Scientist: The target is bacterial ammonia monooxygenase, possibly just one domain of it: MPKFSAVELSKIEDRKGMAFQCPGCGCAHFVQINPKFSPCWQFNGDVERPTVSPSILVKTRWADEHKVCHSFVKDGQIQFLGDCTHALAGKTVEIPDWED

The starting binder is a nanobody: DVQLVESGGGLVQPGGSLRLSCAASGFTFRLYTMGWFRQAPGKEREFIGAITYYGGYTFYAVSVKGRFTISRDNSKNTLYLQMNSLRPEDTAVYYCAAEMPIAGAEENLRYWGQGTLVTVSS

Here is the predicted structure of the unmutated complex.
């Protein structure tokens, strides 16, 4: 079952890339693999056992709290760094299968 | 084009209830974290709550916790806000928002609705 999915965020922006379900944040994350956009990640092309580089840093702010999700994705696993603000900080887990 | 259209606003007495809807189009709804904000006259926009797709996690501001409930129907591309035990201080324009966290971005992709007015008055 794929863990990464090719997605289009908005037809207006024609913004296509890869998404996955982040088990730490409980939401989807979007990773840009098209070098036309910056920043851009290297992706091994394997949607079932994805590897991307470099690390992924996502910052969000909904309730005046800084939320940080910082990770490495390798061979279908996500390794969360210690600076994550969610419960999986410092842990490595499987990326969930992408649900359509 | 991306659209978020709020509806269901109106006049309600204190202690009453109201249900808001937000109809979404022009983007892949299920991928986005959806949220509600409000803005009272002369005040800054205030976060109310959000709901994620993964695990159905909801998150609420302290001011509305226990009174407001956020839900979504991904098959209808619609976000809901159930407001109970309404107070005069809940009077505001209520806005729907959608956000996709983007790796490495200074700002995440976020869309806003035009708002729907809720007035709580006796």
């Amino acid at each position: 079952m794929p863990k990464f999915s090719a997605v289009e965020l908005s037809k207006i922006e024609d913004r296509k890339g890869m998404a996955f379900q982040c088990p730490g944040c409980g939401c989807a994350h979007f990773v840009q693999i098209n070098p036309k956009f910056s920043p851009c990640w290297q992706f091994n092309g394997d949607v079932e056992r994805p590897t991307v580089s470099p690390s992924i840093l996502v910052k969000t702010r909904w309730a005046d709290e800084h939320k940080v999700c910082h990770s490495f994705v390798k061979d279908g696993q996500i390794q969360f760094l210690g600076d994550c603000t969610h419960a999986l900080a410092g842990k490595t887990v499987e990326i969930p299968d992408w649900e359509d | 084009d991306v659209q978020l259209v709020e509806s269901g606003g109106g006049l309600v007495q204190p202690g009453g209830s109201l249900r808001l809807s937000c109809a979404a189009s022009g983007f892949t709804f299920r991928l986005y974290t959806m949220g509600w904000f409000r803005q009272a006259p002369g005040k800054e926009r205030e976060f109310i709550g959000a709901i994620t797709y993964y695990g159905g996690y909801t998150f609420y501001a302290v001011s509305v916790k226990g009174r407001f409930t956020i839900s979504r129907d991904n098959s209808k591309n619609t976000l809901y806000l159930q407001m109970n035990s309404l107070r005069p201080e809940d009077t505001a324009v209520y806005y729907c928002a959608a956000e996709m966290p983007i790796a490495g971005a200074e700002e995440n992709l976020r869309y806003w609705g035009q708002g729907t007015l809720v007035t709580v008055s006796s």

Where do they meet?

Colleague: Numbering each chain sequentially, without an antibody scheme, the binder's CDR3 loop hydrogen-bonds to the backbone of target F30 and L57. CDR2 meets target G26 and C27, CDR1 reaches target V7 and L9, and several binder side chains surround target W62. All structures and binding changes here are computed predictions, not experimental observations.

Scientist: What about mutating P to L at position 101 and I to A at position 102? Both CDR3 residues contact target F30, and the proline also meets target V58 and T60.

Colleague: Predicted binding is about the same, so the starting design remains the parent, the one we build on. L101 keeps the backbone bond to target F30 and adds target C27 and H29, while A102 still touches F30. Binder Y32 loses a hydrogen bond, perhaps offsetting the added packing.

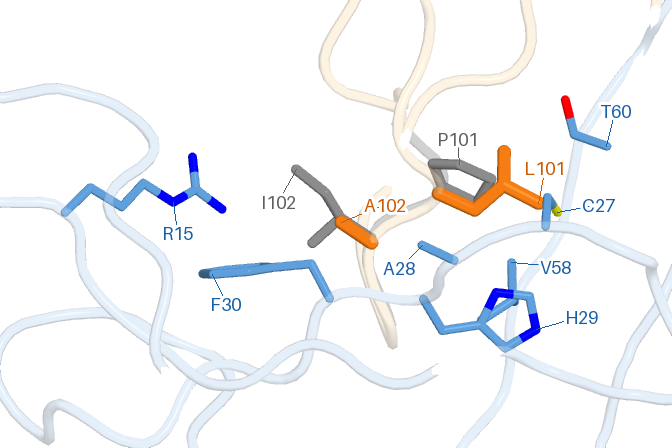
P to L at position 101 and I to A at position 102, with old side chains gray, new ones orange, and target residues, including H29 and F30, blue. Each close-up shows one of several predicted models, with close polar atoms joined by dashes; the discussion ignores those that don't recur across predictions.

Scientist: And Y to F at position 54 with I to L at position 102? The CDR2 tyrosine lies against target Q21, G26, C27 and P96, the isoleucine against target F30.

Colleague: Expected affinity hardly moves. F54 keeps the tyrosine's contacts, suggesting the hydroxyl is dispensable. L102 only grazes the target, and the backbone bonds to target F30 disappear, so the contacts don't explain the tolerance.

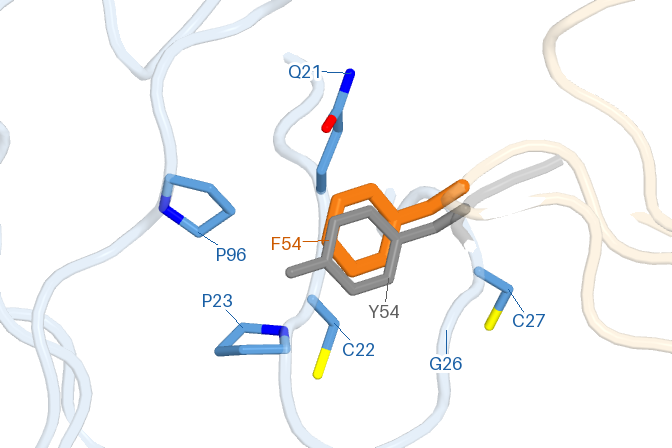
Y to F at position 54, with target Q21, G26, C27 and P96.

Scientist: Binder A50 in CDR2 touches target W62. What does A to L at position 50 do?

Colleague: The predicted effect is neutral. Leucine also rests on W62, so the extra bulk seems to fit without adding much.

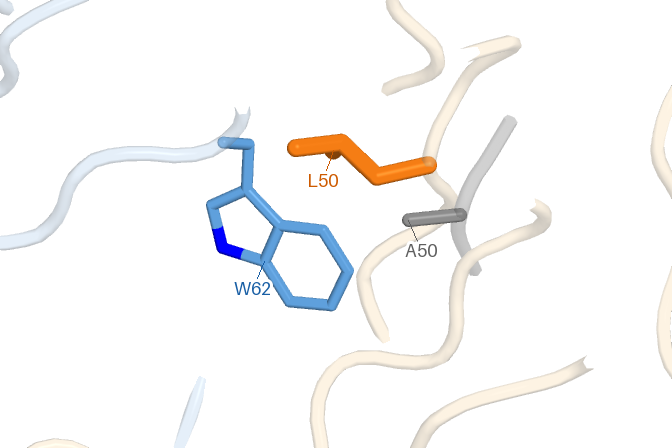
A to L at position 50, beside target W62.

Scientist: Binder E99 in CDR3 lies against that tryptophan and hydrogen-bonds to it. What about E to W at position 99?

Colleague: That variant is predicted to bind more weakly and is dropped. Its pose is too uncertain to read, but a bulky indole plausibly crowds the site and cannot replace the carboxylate as a hydrogen-bond acceptor.

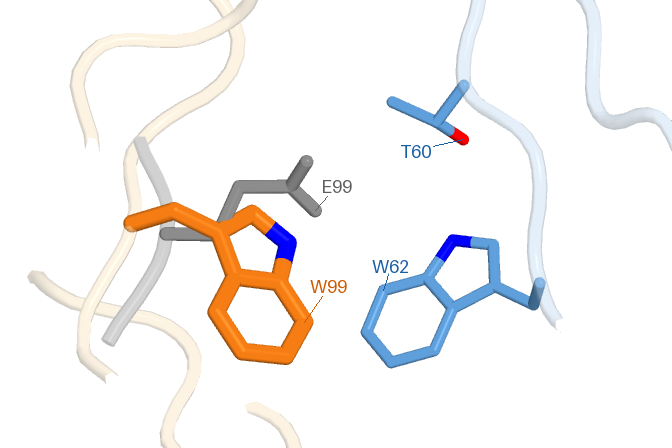
E to W at position 99, with target T60 and W62.

Scientist: Suppose we combine Y to N at position 54 and P to E at position 101, replacing rings that rest on target P96 and T60, respectively?

Colleague: No clear change is predicted. N54 merely brushes target Q21, while E101 hydrogen-bonds to target H29 and keeps the backbone bond to target F30. The new bond may compensate for lost packing, but the pair doesn't separate the effects.

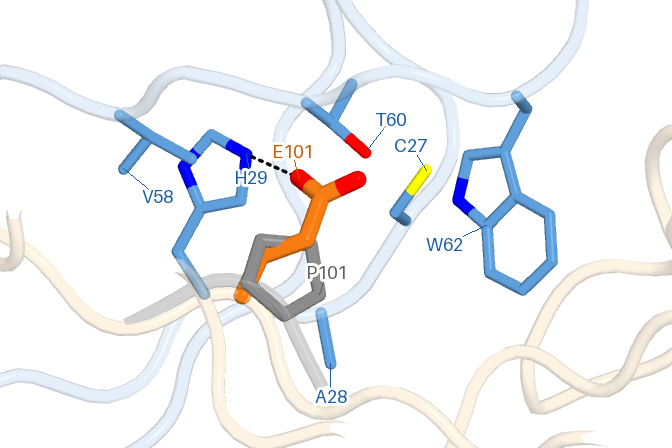
P to E at position 101, with target C27, H29 and V58.

Scientist: What of G to H at position 26 with A to I at position 103? The CDR1 glycine skims target S10 and K11; the CDR3 alanine touches target W41 and bonds to the backbone of target F30.

Colleague: A predicted loss, so the parent stays. There is no reliable pose. Either larger side chain might crowd its surroundings, and neither can be singled out.

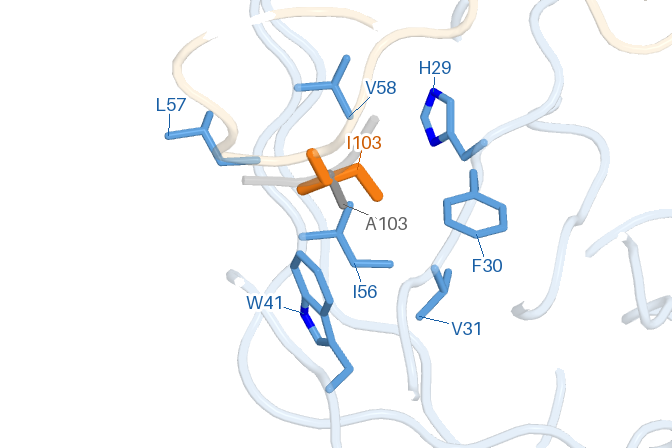
A to I at position 103, with target F30, V31 and W41.

Scientist: Binder L109 in CDR3 leans on target L9. How does L to F at position 109 fare?

Colleague: It is predicted to bind much like the parent. F109 meets target W62 instead, and binder R110 gains a salt bridge to target E13, but binder F37 loses W62 and some CDR3 packing goes. It looks like an even trade.

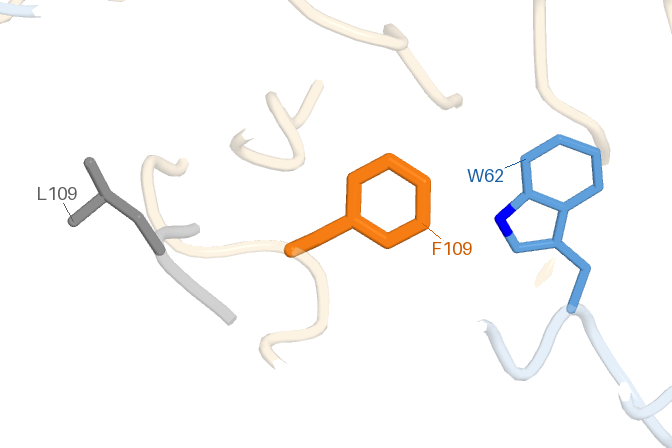
L to F at position 109 beside target W62, with the old binder laid onto the new pose.

Scientist: And R to Y at position 30 with L to H at position 109? The CDR1 arginine forms a salt bridge with target D100, and the leucine touches target L9.

Colleague: Predicted affinity stays level. Y30 only grazes target W98, while H109 hydrogen-bonds to target E13. That bond, with new ones from binder T28 and Y54, may balance the lost bridge.

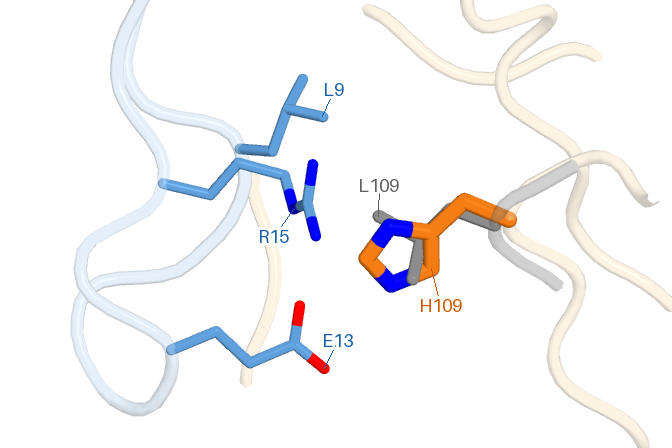
L to H at position 109, with target L9, E13 and R15.

Scientist: What about R to K at position 30, keeping the charge that pairs with target D100?

Colleague: Little difference is predicted. Lysine scarcely reaches D100, which suggests this salt bridge contributes little.

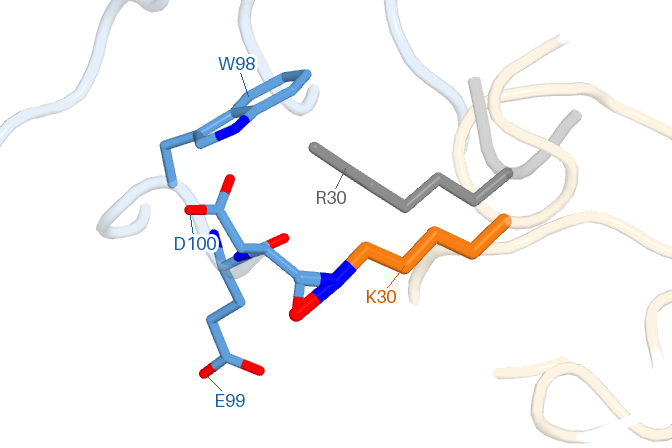
R to K at position 30, with target W98, E99 and D100.

Scientist: Binder Y53 in CDR2 rests on target Q21. What happens with Y to D at position 53?

Colleague: Neither a gain nor a loss is predicted. Aspartate touches target C27 and hydrogen-bonds to the backbone of target A28, apparently making up for the missing ring.

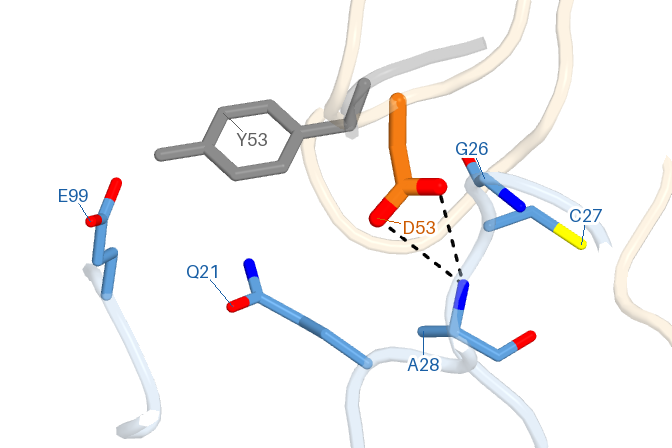
Y to D at position 53, with target Q21, C27 and A28.

Scientist: And A to P at position 97? That alanine, at the base of CDR3, has no persistent target contact.

Colleague: Modelled binding is essentially unchanged, and the parent is still the starting design. Proline makes no lasting contact either, and the loop seems to accept its rigidity.

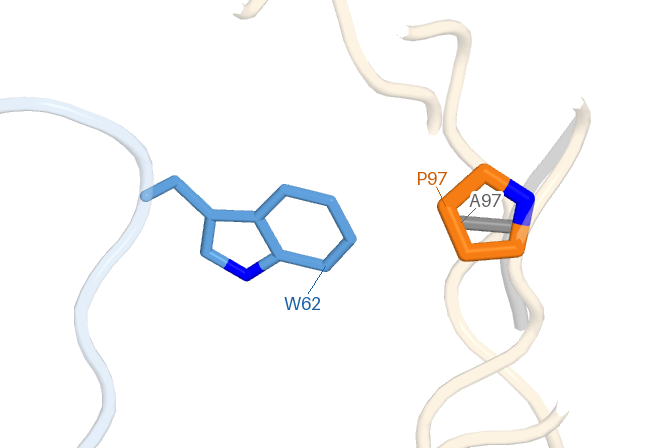
A to P at position 97, with target W62.

Scientist: Binder T33 in CDR1 sits against target W62. What does T to M at position 33 do?

Colleague: It is expected to enhance affinity, and this variant becomes the parent. M33 stays on W62, and binder Y53 gains a backbone bond to target G26, although the R30 salt bridge and some other binder contacts go. A longer, nonpolar side chain probably covers the indole better.

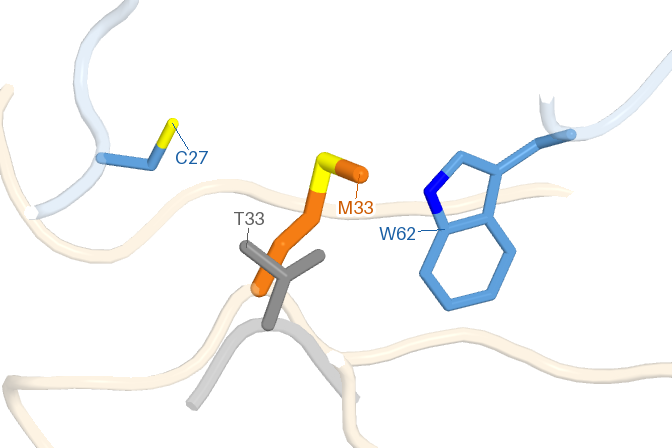
T to M at position 33, with target C27 and W62.

Scientist: With that methionine on target W62, what about M to S at position 33?

Colleague: The predicted effect is negative, so methionine stays. Serine hardly reaches target C27 or W62, and binder T52 loses its packing on target G26. That fits a need for nonpolar bulk here.

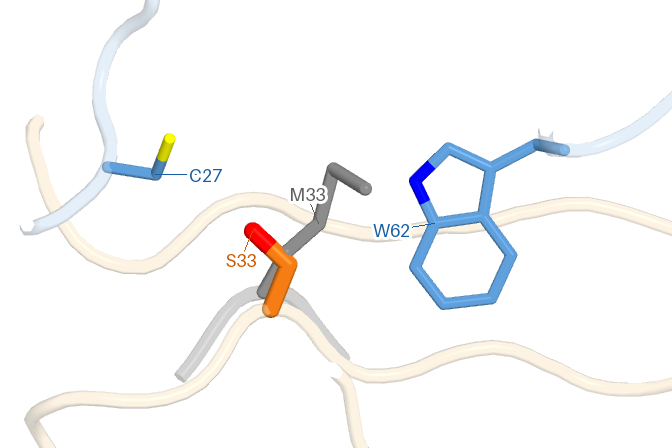
M to S at position 33, with target C27 and W62.

Scientist: Binder G104 in CDR3 pairs its backbone with target L57. How about G to D at position 104?

Colleague: The mutation is expected to reduce affinity and isn't kept. Aspartate meets target P39 and W41, but the backbone bond vanishes, and binder A103 loses contact with target V31. Glycine's small size likely allows the close approach that bond needs.

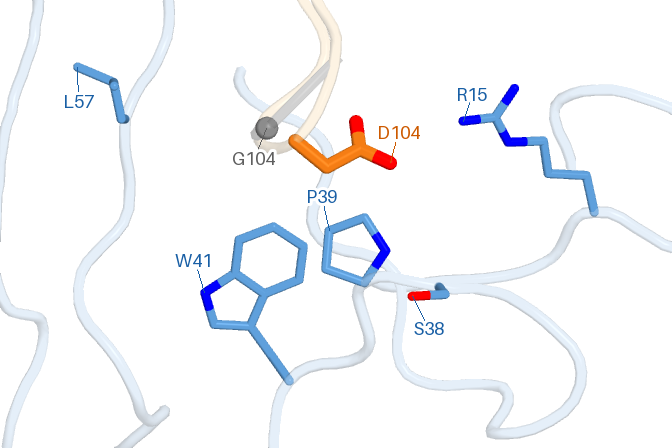
G to D at position 104, with target P39, W41 and L57.

Scientist: Binder G55 in CDR2 makes no consistent contact. What about G to L at position 55?

Colleague: A large predicted gain, making this the new parent. L55 lies against target G26 and forms a backbone bond with it, while binder Y53 gives up its own. Binder T52 also bonds to that glycine and regains target C27, and binder R30 bonds to the backbone of target W98. A target glycine leaves its backbone accessible, so leucine may cover it and settle the loop.

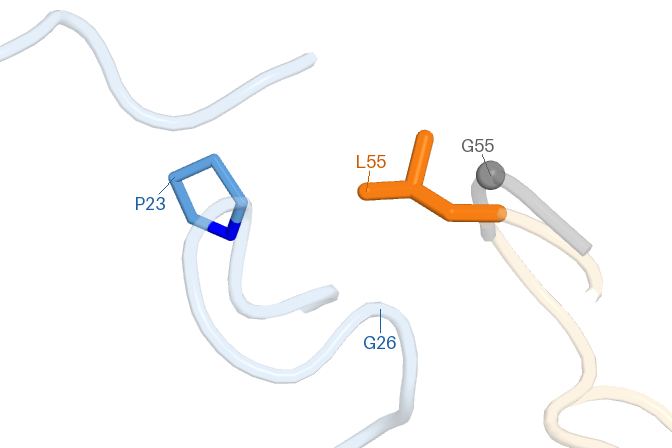
G to L at position 55, with target P23 and G26.

Scientist: And M to I at position 33 with F to E at position 59? In this parent, the methionine touches target T60 and W62, and the CDR2 phenylalanine touches target K67.

Colleague: This variant is predicted to bind more tightly, and both mutations are kept. I33 contacts target C27 and W62, while E59 forms a salt bridge with target K67. Compact nonpolar packing and charge pairing could each help, but neither mutation is isolated.

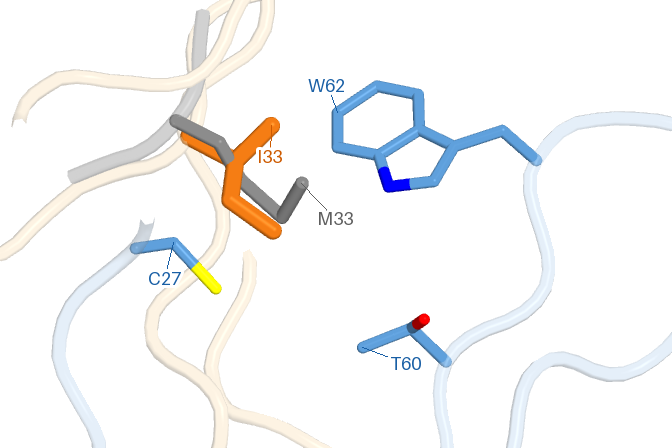
M to I at position 33, with target C27, T60 and W62.

Scientist: Which design comes out best overall?

Colleague: That one, predicted to bind far more tightly than the start, with a confidently modelled interface. It carries T to I at position 33, G to L at position 55 and F to E at position 59: DVQLVESGGGLVQPGGSLRLSCAASGFTFRLYIMGWFRQAPGKEREFIGAITYYLGYTEYAVSVKGRFTISRDNSKNTLYLQMNSLRPEDTAVYYCAAEMPIAGAEENLRYWGQGTLVTVSS

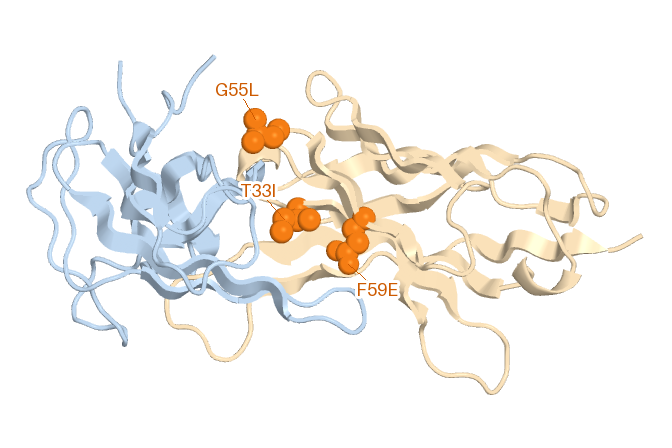
The whole final complex, with the target pale blue, the binder pale orange, and side chains that differ from the start as orange spheres.

Scientist: So what does this target want from a binder?

Colleague: The predictions favor enclosing target W62 with binder F37, F47 and a sizeable nonpolar residue at position 33, such as methionine or isoleucine, while keeping glutamate at binder position 99. They favor leucine at position 55 against target G26, and possibly an acid at position 59 facing target K67. CDR3 runs close along the target's strands, where glycine at position 104 preserves backbone pairing.

Binder positions 30, 50, 53, 54, 97, 101, 102 and 109 tolerate the mutations tried, some only in pairs, without predicted benefit. The predictions argue against serine at 33, tryptophan at 99, aspartate at 104, and histidine at 26 combined with isoleucine at 103.